The target is DNA distortion polypeptide 3 from Enterobacterales.

Target sequence: MEFRVKEFINDKYTKAVNILKDNLKENYHVFYGVRLSEILFPASEYGSEAFFKEFESINSITLPLVIFDTQERKTVMVISLEDMLDLSLLCDEILEFFVISNFADLLKDERLVSLYK

Starting minibinder sequence: GEEDQEIYDKGMEILEEAEEDVERFGEEDGISEEDLEQIEELLDQFVDDIEEIVDSGDSYSEKKQRLAKSYNKLNLKVYSILRQALKEAKAANQ

Computed backbone of the complex, before any changes:
Amino acid sequence: MEFRVKEFINDKYTKAVNILKDNLKENYHVFYGVRLSEILFPASEYGSEAFFKEFESINSITLPLVIFDTQERKTVMVISLEDMLDLSLLCDEILEFFVISNFADLLKDERLVSLYK
Amino acid sequence: GEEDQEIYDKGMEILEEAEEDVERFGEEDGISEEDLEQIEELLDQFVDDIEEIVDSGDSYSEKKQRLAKSYNKLNLKVYSILRQALKEAKAANQ
């Protein structure tokens, strides 16, 4: 079997990663392409029908940009360059999630700017 | 060739996106004449970089890598200027 390397991230998300990296305090790091099931776990009883349904839901979603706190070892927020209706519906009040409409918004959102140098 | 035209077109798309962000920033938050001149010099340099890359004897793959490097450099500098301008404006209003 042979493999080739593909482009992992498009130029718009690369730009966003670079802006965030340049501005975030040292303990905040950005990741791209994190599965939602890496940061959430079903609330229903383990082994129940509801548990498996919830897990399938969160395991089907890949997050674009995730900022995490390396000191507290927890997720701080999720940022998307496009609408993600499924994520918005699933994560309302659980995760700080927002969609930017232009790159200057990365410089102006007060919740994000509070994490900047 | 068609490959060179793709590189040029991608570079111009990037330039247009940056210009739109700066224009929007200027309309919503204001940009000093000094900061705008600095940004315009960076954009002019980026155009020169695109033309140099396109006119080079590099392979298409090498041209894409050089364009990506120049794009990253442009973004870092432009958005650093915008970030500093916002910080100064906020401090002045406190």

All structures and binding outcomes here are computational predictions, and none has been measured.

## Trial 1: Position 24

Problem: What happens on swapping arginine 24 to glutamine in the binder's first helix?

Solution: The variant comes out ahead in the prediction and becomes the baseline. Arg24 rests against target Asn102, whereas Gln24 lies against target Ala104 and makes a backbone hydrogen bond with target Lys108. Binder Phe25 also gains contact with target Ala104 and Leu107, although binder Glu28 loses its salt bridge to Lys108. Removing a positive charge near that lysine may help.

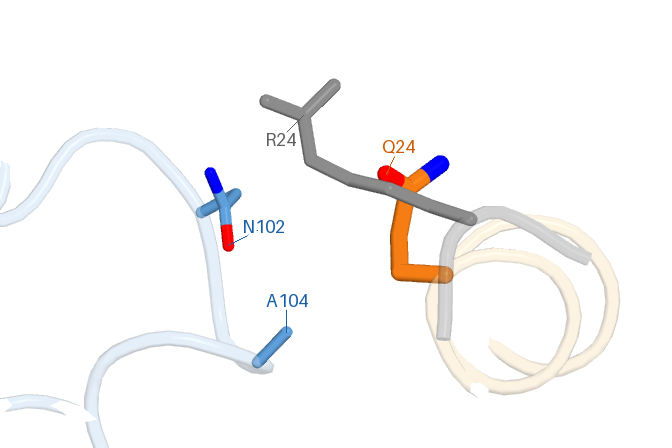
Arginine 24 to glutamine, with the old side chain in gray, the new one in orange, and target Asn102 and Ala104 in blue. Dashes in these pictures mark polar contacts in a single prediction; the text goes by what most predictions agree on, which may be fewer bonds.

## Trial 2: Position 87

Problem: Does swapping lysine 87 to isoleucine in the binder's third helix matter?

Solution: The prediction is about level, so the baseline stays. Lys87 only grazes target Lys117, and Ile87 finds no lasting partner, which suggests that this position lies at the margin of the interface.

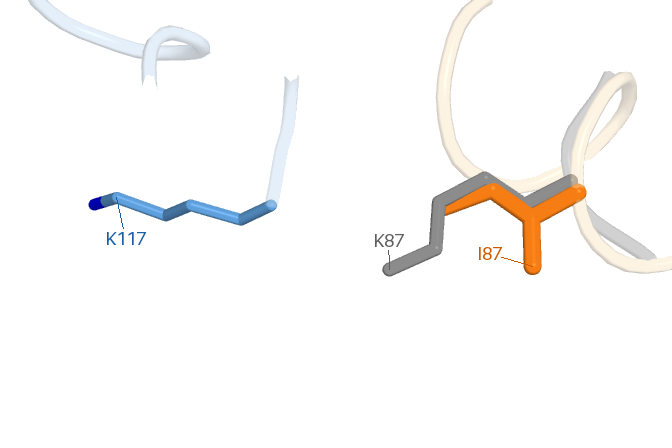
Lysine 87 to isoleucine, shown with target Lys117.

## Trial 3: Positions 10 and 21

Problem: How does the binder fare with two swaps in its first helix, lysine 10 to isoleucine and aspartate 21 to isoleucine?

Solution: It falls far behind in the prediction. In the baseline, Lys10 forms a salt bridge with target Asp11, while Asp21 pairs with target Lys15 and touches target Phe103. The variant cannot be placed reliably on the target. Isoleucine can sustain neither charge pair, a plausible cause, but the two swaps' effects cannot be separated.

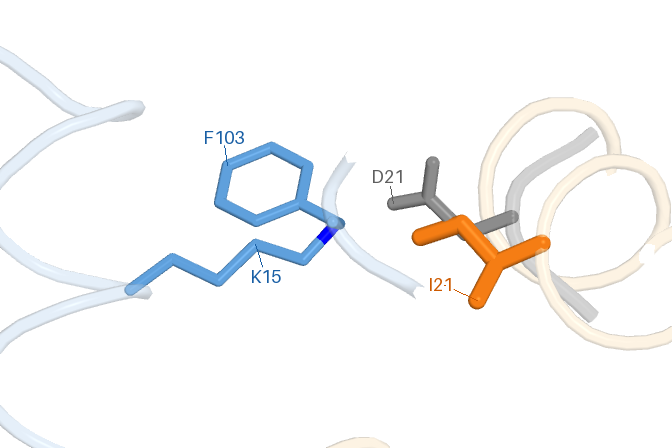
Aspartate 21 to isoleucine, shown with target Lys15 and Phe103.

## Trial 4: Position 79

Problem: What follows from swapping tyrosine 79 to glutamate in the binder's third helix?

Solution: The prediction puts this variant far behind. Tyr79 nestles against target Lys15, Ile19, Phe103 and Leu107, and with glutamate no dependable arrangement of the complex emerges. This largely hydrophobic patch probably suits a broad ring much better than a charged group that needs water around it.

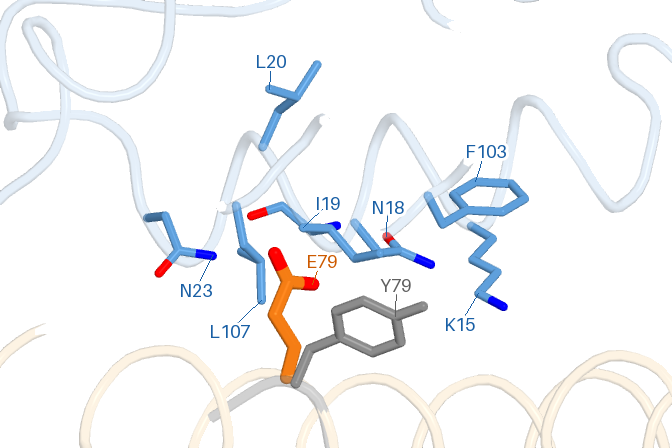
Tyrosine 79 to glutamate, overlaid on the baseline pose, with target residues including Lys15, Ile19, Phe103 and Leu107.

## Trial 5: Position 79

Problem: How does swapping binder tyrosine 79 to aspartate compare with the baseline?

Solution: It also comes out far behind in the prediction, with no trustworthy placement. Aspartate carries the same charge as glutamate on a shorter side chain, so it is presumably no better at replacing the ring against target Ile19, Phe103 and Leu107. Tyr79 stays.

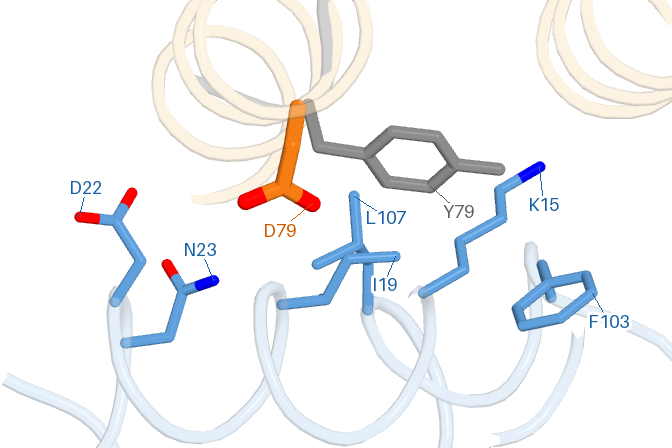
Tyrosine 79 to aspartate, overlaid on the baseline pose, with target residues including Ile19, Asp22, Phe103 and Leu107.

## Trial 6: Position 18

Problem: What is the effect of swapping alanine 18 to glycine in the binder's first helix?

Solution: Glycine comes out ahead in the prediction and joins Gln24 in the baseline. Ala18 has no consistent target contact, while Gly18 just brushes target Lys15, and binder Tyr79 regains a hydrogen bond to that lysine. Glycine usually destabilizes a helix, but dropping the methyl group may give Lys15 useful room here.

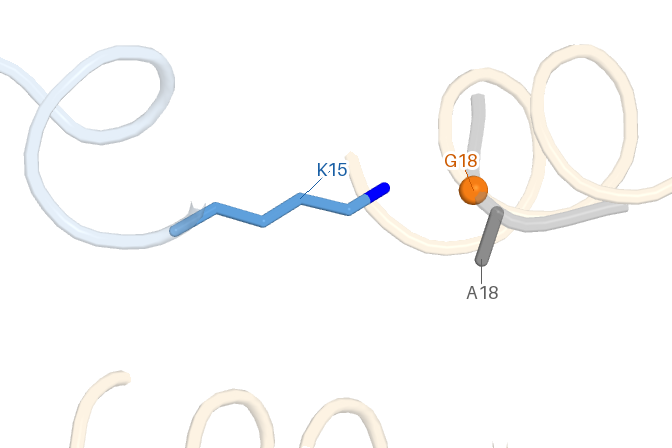
Alanine 18 to glycine, shown with target Lys15.

## Trial 7: Position 18

Problem: Where does swapping glycine 18 to tryptophan leave the binder?

Solution: Far behind in the prediction, so Gly18 remains. Despite its size, Trp18 makes no stable contact with the target, and binder Asn75 loses its packing against target Lys15. Glycine, alanine and tryptophan rank from smallest to largest, suggesting that bulk here disturbs the fit around that lysine.

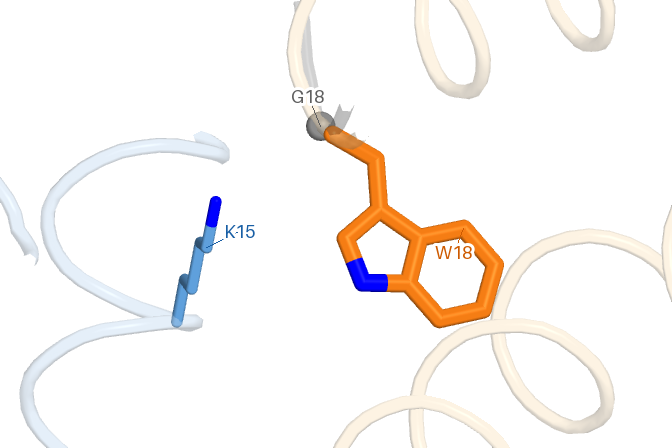
Glycine 18 to tryptophan, shown with target Lys15.

## Trial 8: Position 79

Problem: What does swapping tyrosine 79 to phenylalanine do in the binder's third helix?

Solution: It moves the design ahead in the prediction and is carried forward. Phe79 keeps the ring's contacts with target Ile19, Phe103 and Leu107 but no longer touches or hydrogen-bonds to target Lys15. Binder Tyr71 now hydrogen-bonds to that lysine, and binder Glu17 gains salt bridges to it and to target Lys12. The patch seems to prefer a wholly nonpolar ring, with other residues supplying the polar partners.

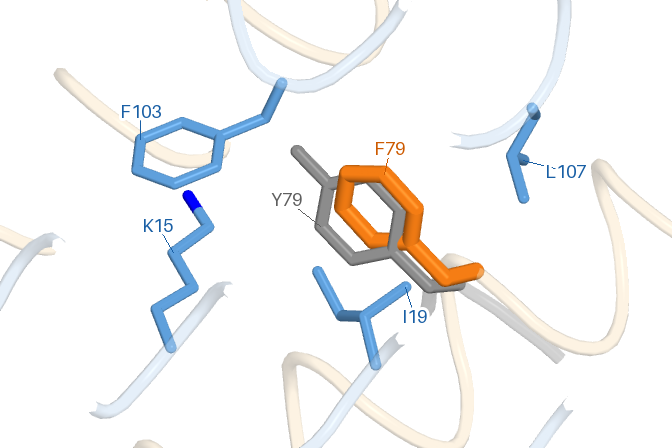
Tyrosine 79 to phenylalanine, shown with target Lys15, Ile19, Phe103 and Leu107.

## Trial 9: Position 29

Problem: How does swapping aspartate 29 to asparagine, in the loop after the binder's first helix, turn out?

Solution: The variant comes out behind in the prediction and is set aside. Asp29 forms a salt bridge with target Lys108, which neutral Asn29 reduces to a hydrogen bond. Binder Glu17 also loses both its salt bridges, though the third helix gains some packing. Since the two side chains are similar in size, the charge is probably what matters.

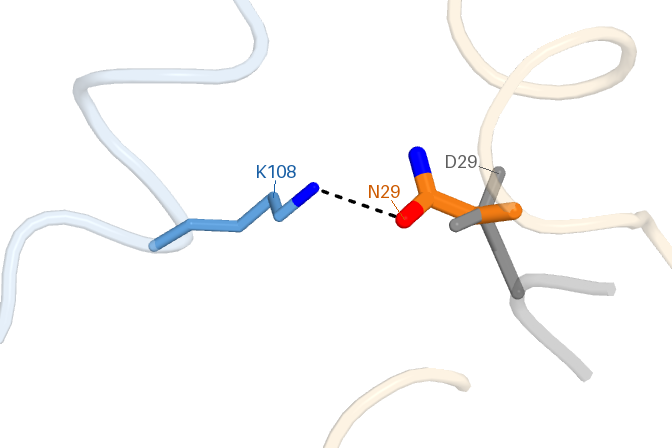
Aspartate 29 to asparagine beside target Lys108, with the old binder overlaid on the new pose.

## Trial 10: Positions 21 and 79

Problem: What results from combining aspartate 21 to leucine in the binder's first helix with phenylalanine 79 to aspartate in its third?

Solution: The pair lands far behind in the prediction, and no reliable complex is modelled. Leucine cannot reproduce Asp21's salt bridge to target Lys15, and aspartate lacks the ring that covers target Ile19, Phe103 and Leu107. Asp79 alone is very costly in trial 5, so this result says little about Leu21.

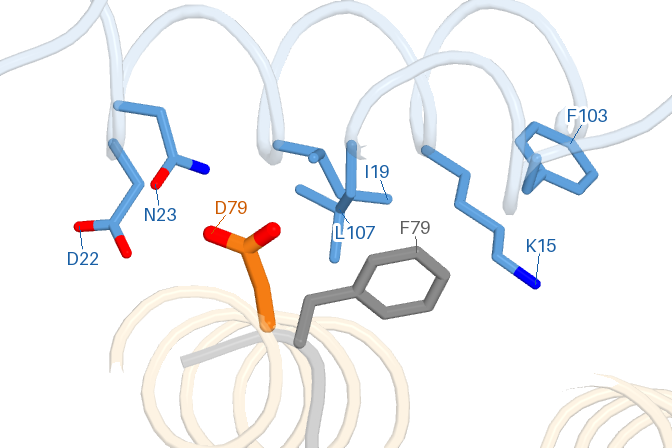
Phenylalanine 79 to aspartate, overlaid on the baseline pose, with target residues including Ile19, Asp22, Phe103 and Leu107.

## Trial 11: Position 72

Problem: Does swapping asparagine 72 to glutamine in the binder's third helix change the ranking?

Solution: Yes, the variant drops behind the baseline in the prediction. Asn72 hydrogen-bonds to target Asn18, whereas Gln72 merely leans against it. Both side chains end in an amide, so the extra methylene likely carries that group out of position for the bond.

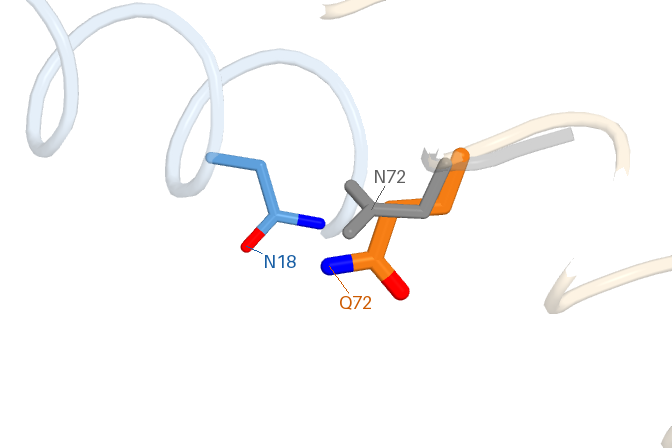
Asparagine 72 to glutamine, shown with target Asn18.

## Trial 12: Position 86

Problem: What comes of swapping leucine 86 to methionine, late in the binder's third helix?

Solution: The two come out roughly even in the prediction, and Leu86 stays. Each sits against target Leu107, which apparently accepts a branched or a flexible hydrophobic partner equally well.

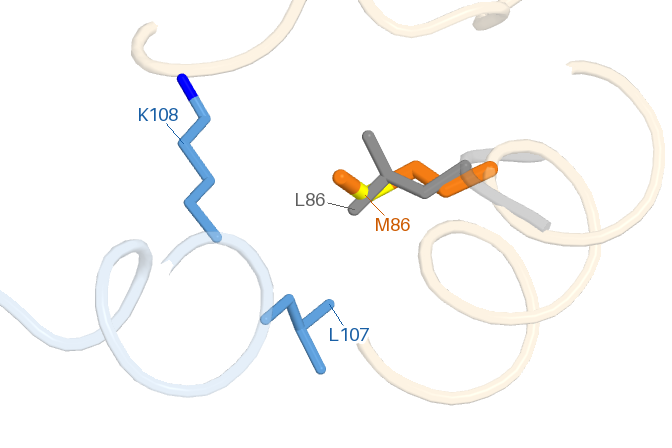
Leucine 86 to methionine, shown with target Leu107 and Lys108.

## Trial 13: Positions 14 and 24

Problem: How do isoleucine 14 to glutamine and glutamine 24 to glutamate fare together in the binder's first helix?

Solution: They come out ahead in the prediction, and both enter the baseline. Ile14 has no regular target partner, while Gln14 lightly touches target Asp11. Glu24 keeps the contact with target Ala104 and the backbone hydrogen bond with target Lys108, and adds packing against target Asn102. Binder Glu17 also reaches target Phe103. A negative charge near Lys108 may help, as may a polar group near Asp11, but neither swap can be credited alone.

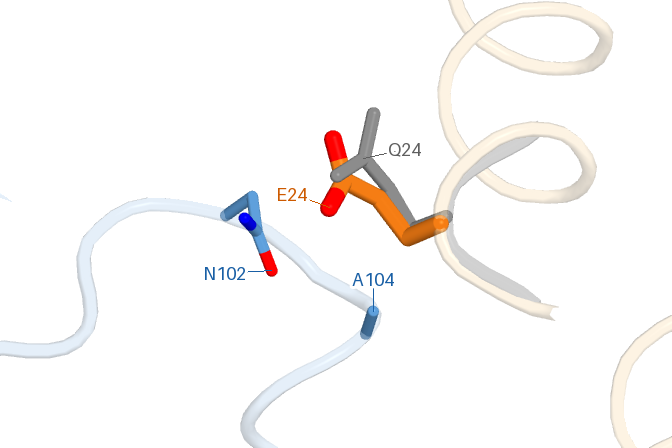
Glutamine 24 to glutamate, shown with target Asn102 and Ala104.

## Trial 14: Position 75

Problem: What happens on swapping asparagine 75 to lysine in the binder's third helix?

Solution: The prediction places it far behind the baseline. Both side chains lie against target Lys15, but lysine brings a like charge. Despite some new packing by the third helix, binder Glu17 loses its contacts with target Lys12 and Phe103, and binder Glu24 loses its backbone hydrogen bond. Repulsion between the lysines may shift the wider interface.

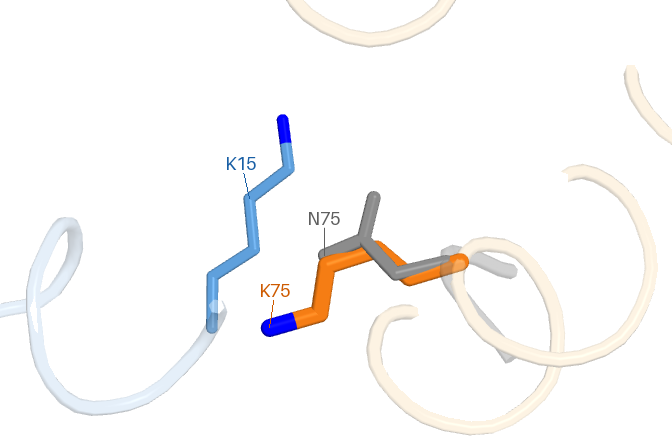
Asparagine 75 to lysine, shown with target Lys15.

## Trial 15: Position 79

Problem: How does the current baseline respond to swapping binder phenylalanine 79 to aspartate alone?

Solution: The variant comes out far behind in the prediction. Asp79 still touches target Ile19 and hydrogen-bonds to target Asn23, but it gives up target Phe103 and Leu107 and sits near the like charge of target Asp22. Binder Glu17 loses its salt bridges too. Lost hydrophobic packing and charge repulsion probably both contribute.

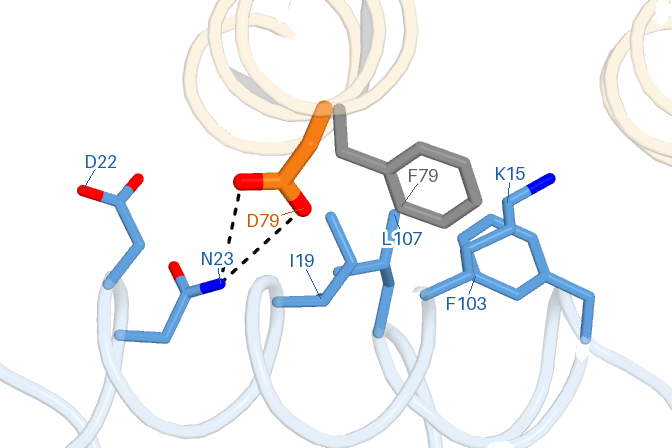
Phenylalanine 79 to aspartate, with target residues including Ile19, Asp22, Asn23, Phe103 and Leu107.

## Trial 16: Positions 24 and 75

Problem: What is the joint effect of glutamate 24 to arginine in the binder's first helix and asparagine 75 to tyrosine in its third?

Solution: The prediction is about level, and neither swap is kept. Arg24 retains contact with target Asn102 and Ala104 but lacks the backbone hydrogen bond with target Lys108. Tyr75 keeps target Lys15, adds target Ile19 and hydrogen-bonds to target Asn18, while binder Asn72 loses its hold on Asn18. Gains and losses may cancel, though neither swap is isolated here.

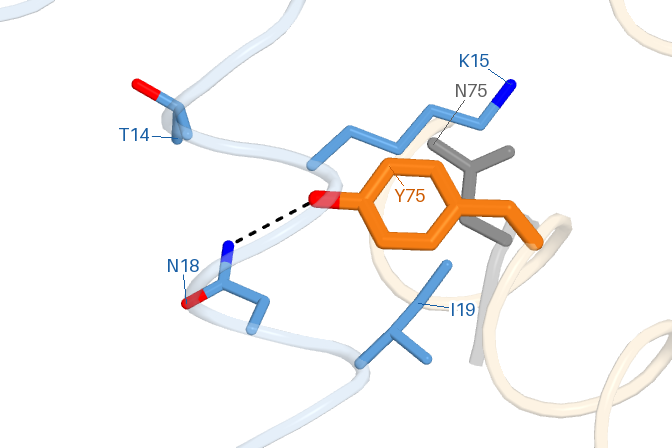
Asparagine 75 to tyrosine, shown with target Thr14, Lys15, Asn18 and Ile19.

## Trial 17: Position 17

Problem: Where does swapping glutamate 17 to aspartate in the first helix put the binder?

Solution: Neither ahead nor behind in the prediction, so the baseline stands. Glu17 forms salt bridges with target Lys12 and Lys15 and touches target Phe103, while the shorter Asp17 holds no persistent contact. Binder Asp21 loses Phe103 as well. The contacts do not explain why these losses cost so little.

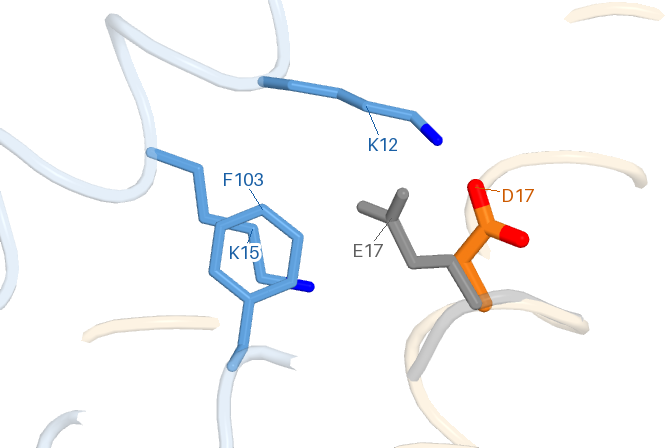
Glutamate 17 to aspartate, shown with target Lys12, Lys15 and Phe103.

## What the predictions favor

The best design overall is the variant from trial 13, which comes out far ahead of the start in the prediction. Its net swaps are isoleucine 14 to glutamine, alanine 18 to glycine, arginine 24 to glutamate and tyrosine 79 to phenylalanine.

Final sequence: GEEDQEIYDKGMEQLEEGEEDVEEFGEEDGISEEDLEQIEELLDQFVDDIEEIVDSGDSYSEKKQRLAKSYNKLNLKVFSILRQALKEAKAANQ

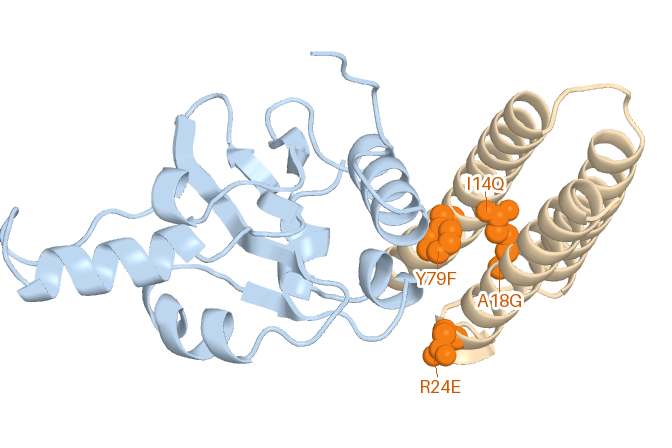
The final complex, with the target in pale blue, the binder in pale orange and the side chains that differ from the start as orange spheres.

The predictions favor a nonpolar aromatic ring at binder position 79, against target Ile19, Phe103 and Leu107. Binder Phe25, Arg83 and either leucine or methionine at position 86 add packing around that same Leu107.

Around this patch, they favor matched polar partners: binder Asp29 for target Lys108, and the short amide of binder Asn72 for target Asn18. Binder Lys10 and Asp21 pair with target Asp11 and Lys15, though neither is tested alone. Binder position 24 does well with glutamine, or with glutamate alongside Gln14, and position 18 does best with glycine. Position 17 accepts either acidic residue, and position 87 either lysine or isoleucine.

The predictions argue against giving the binder an acidic side chain at 79, bulk at 18, lysine at 75, a neutral amide at 29, a longer amide at 72, or isoleucines in place of both charges at 10 and 21.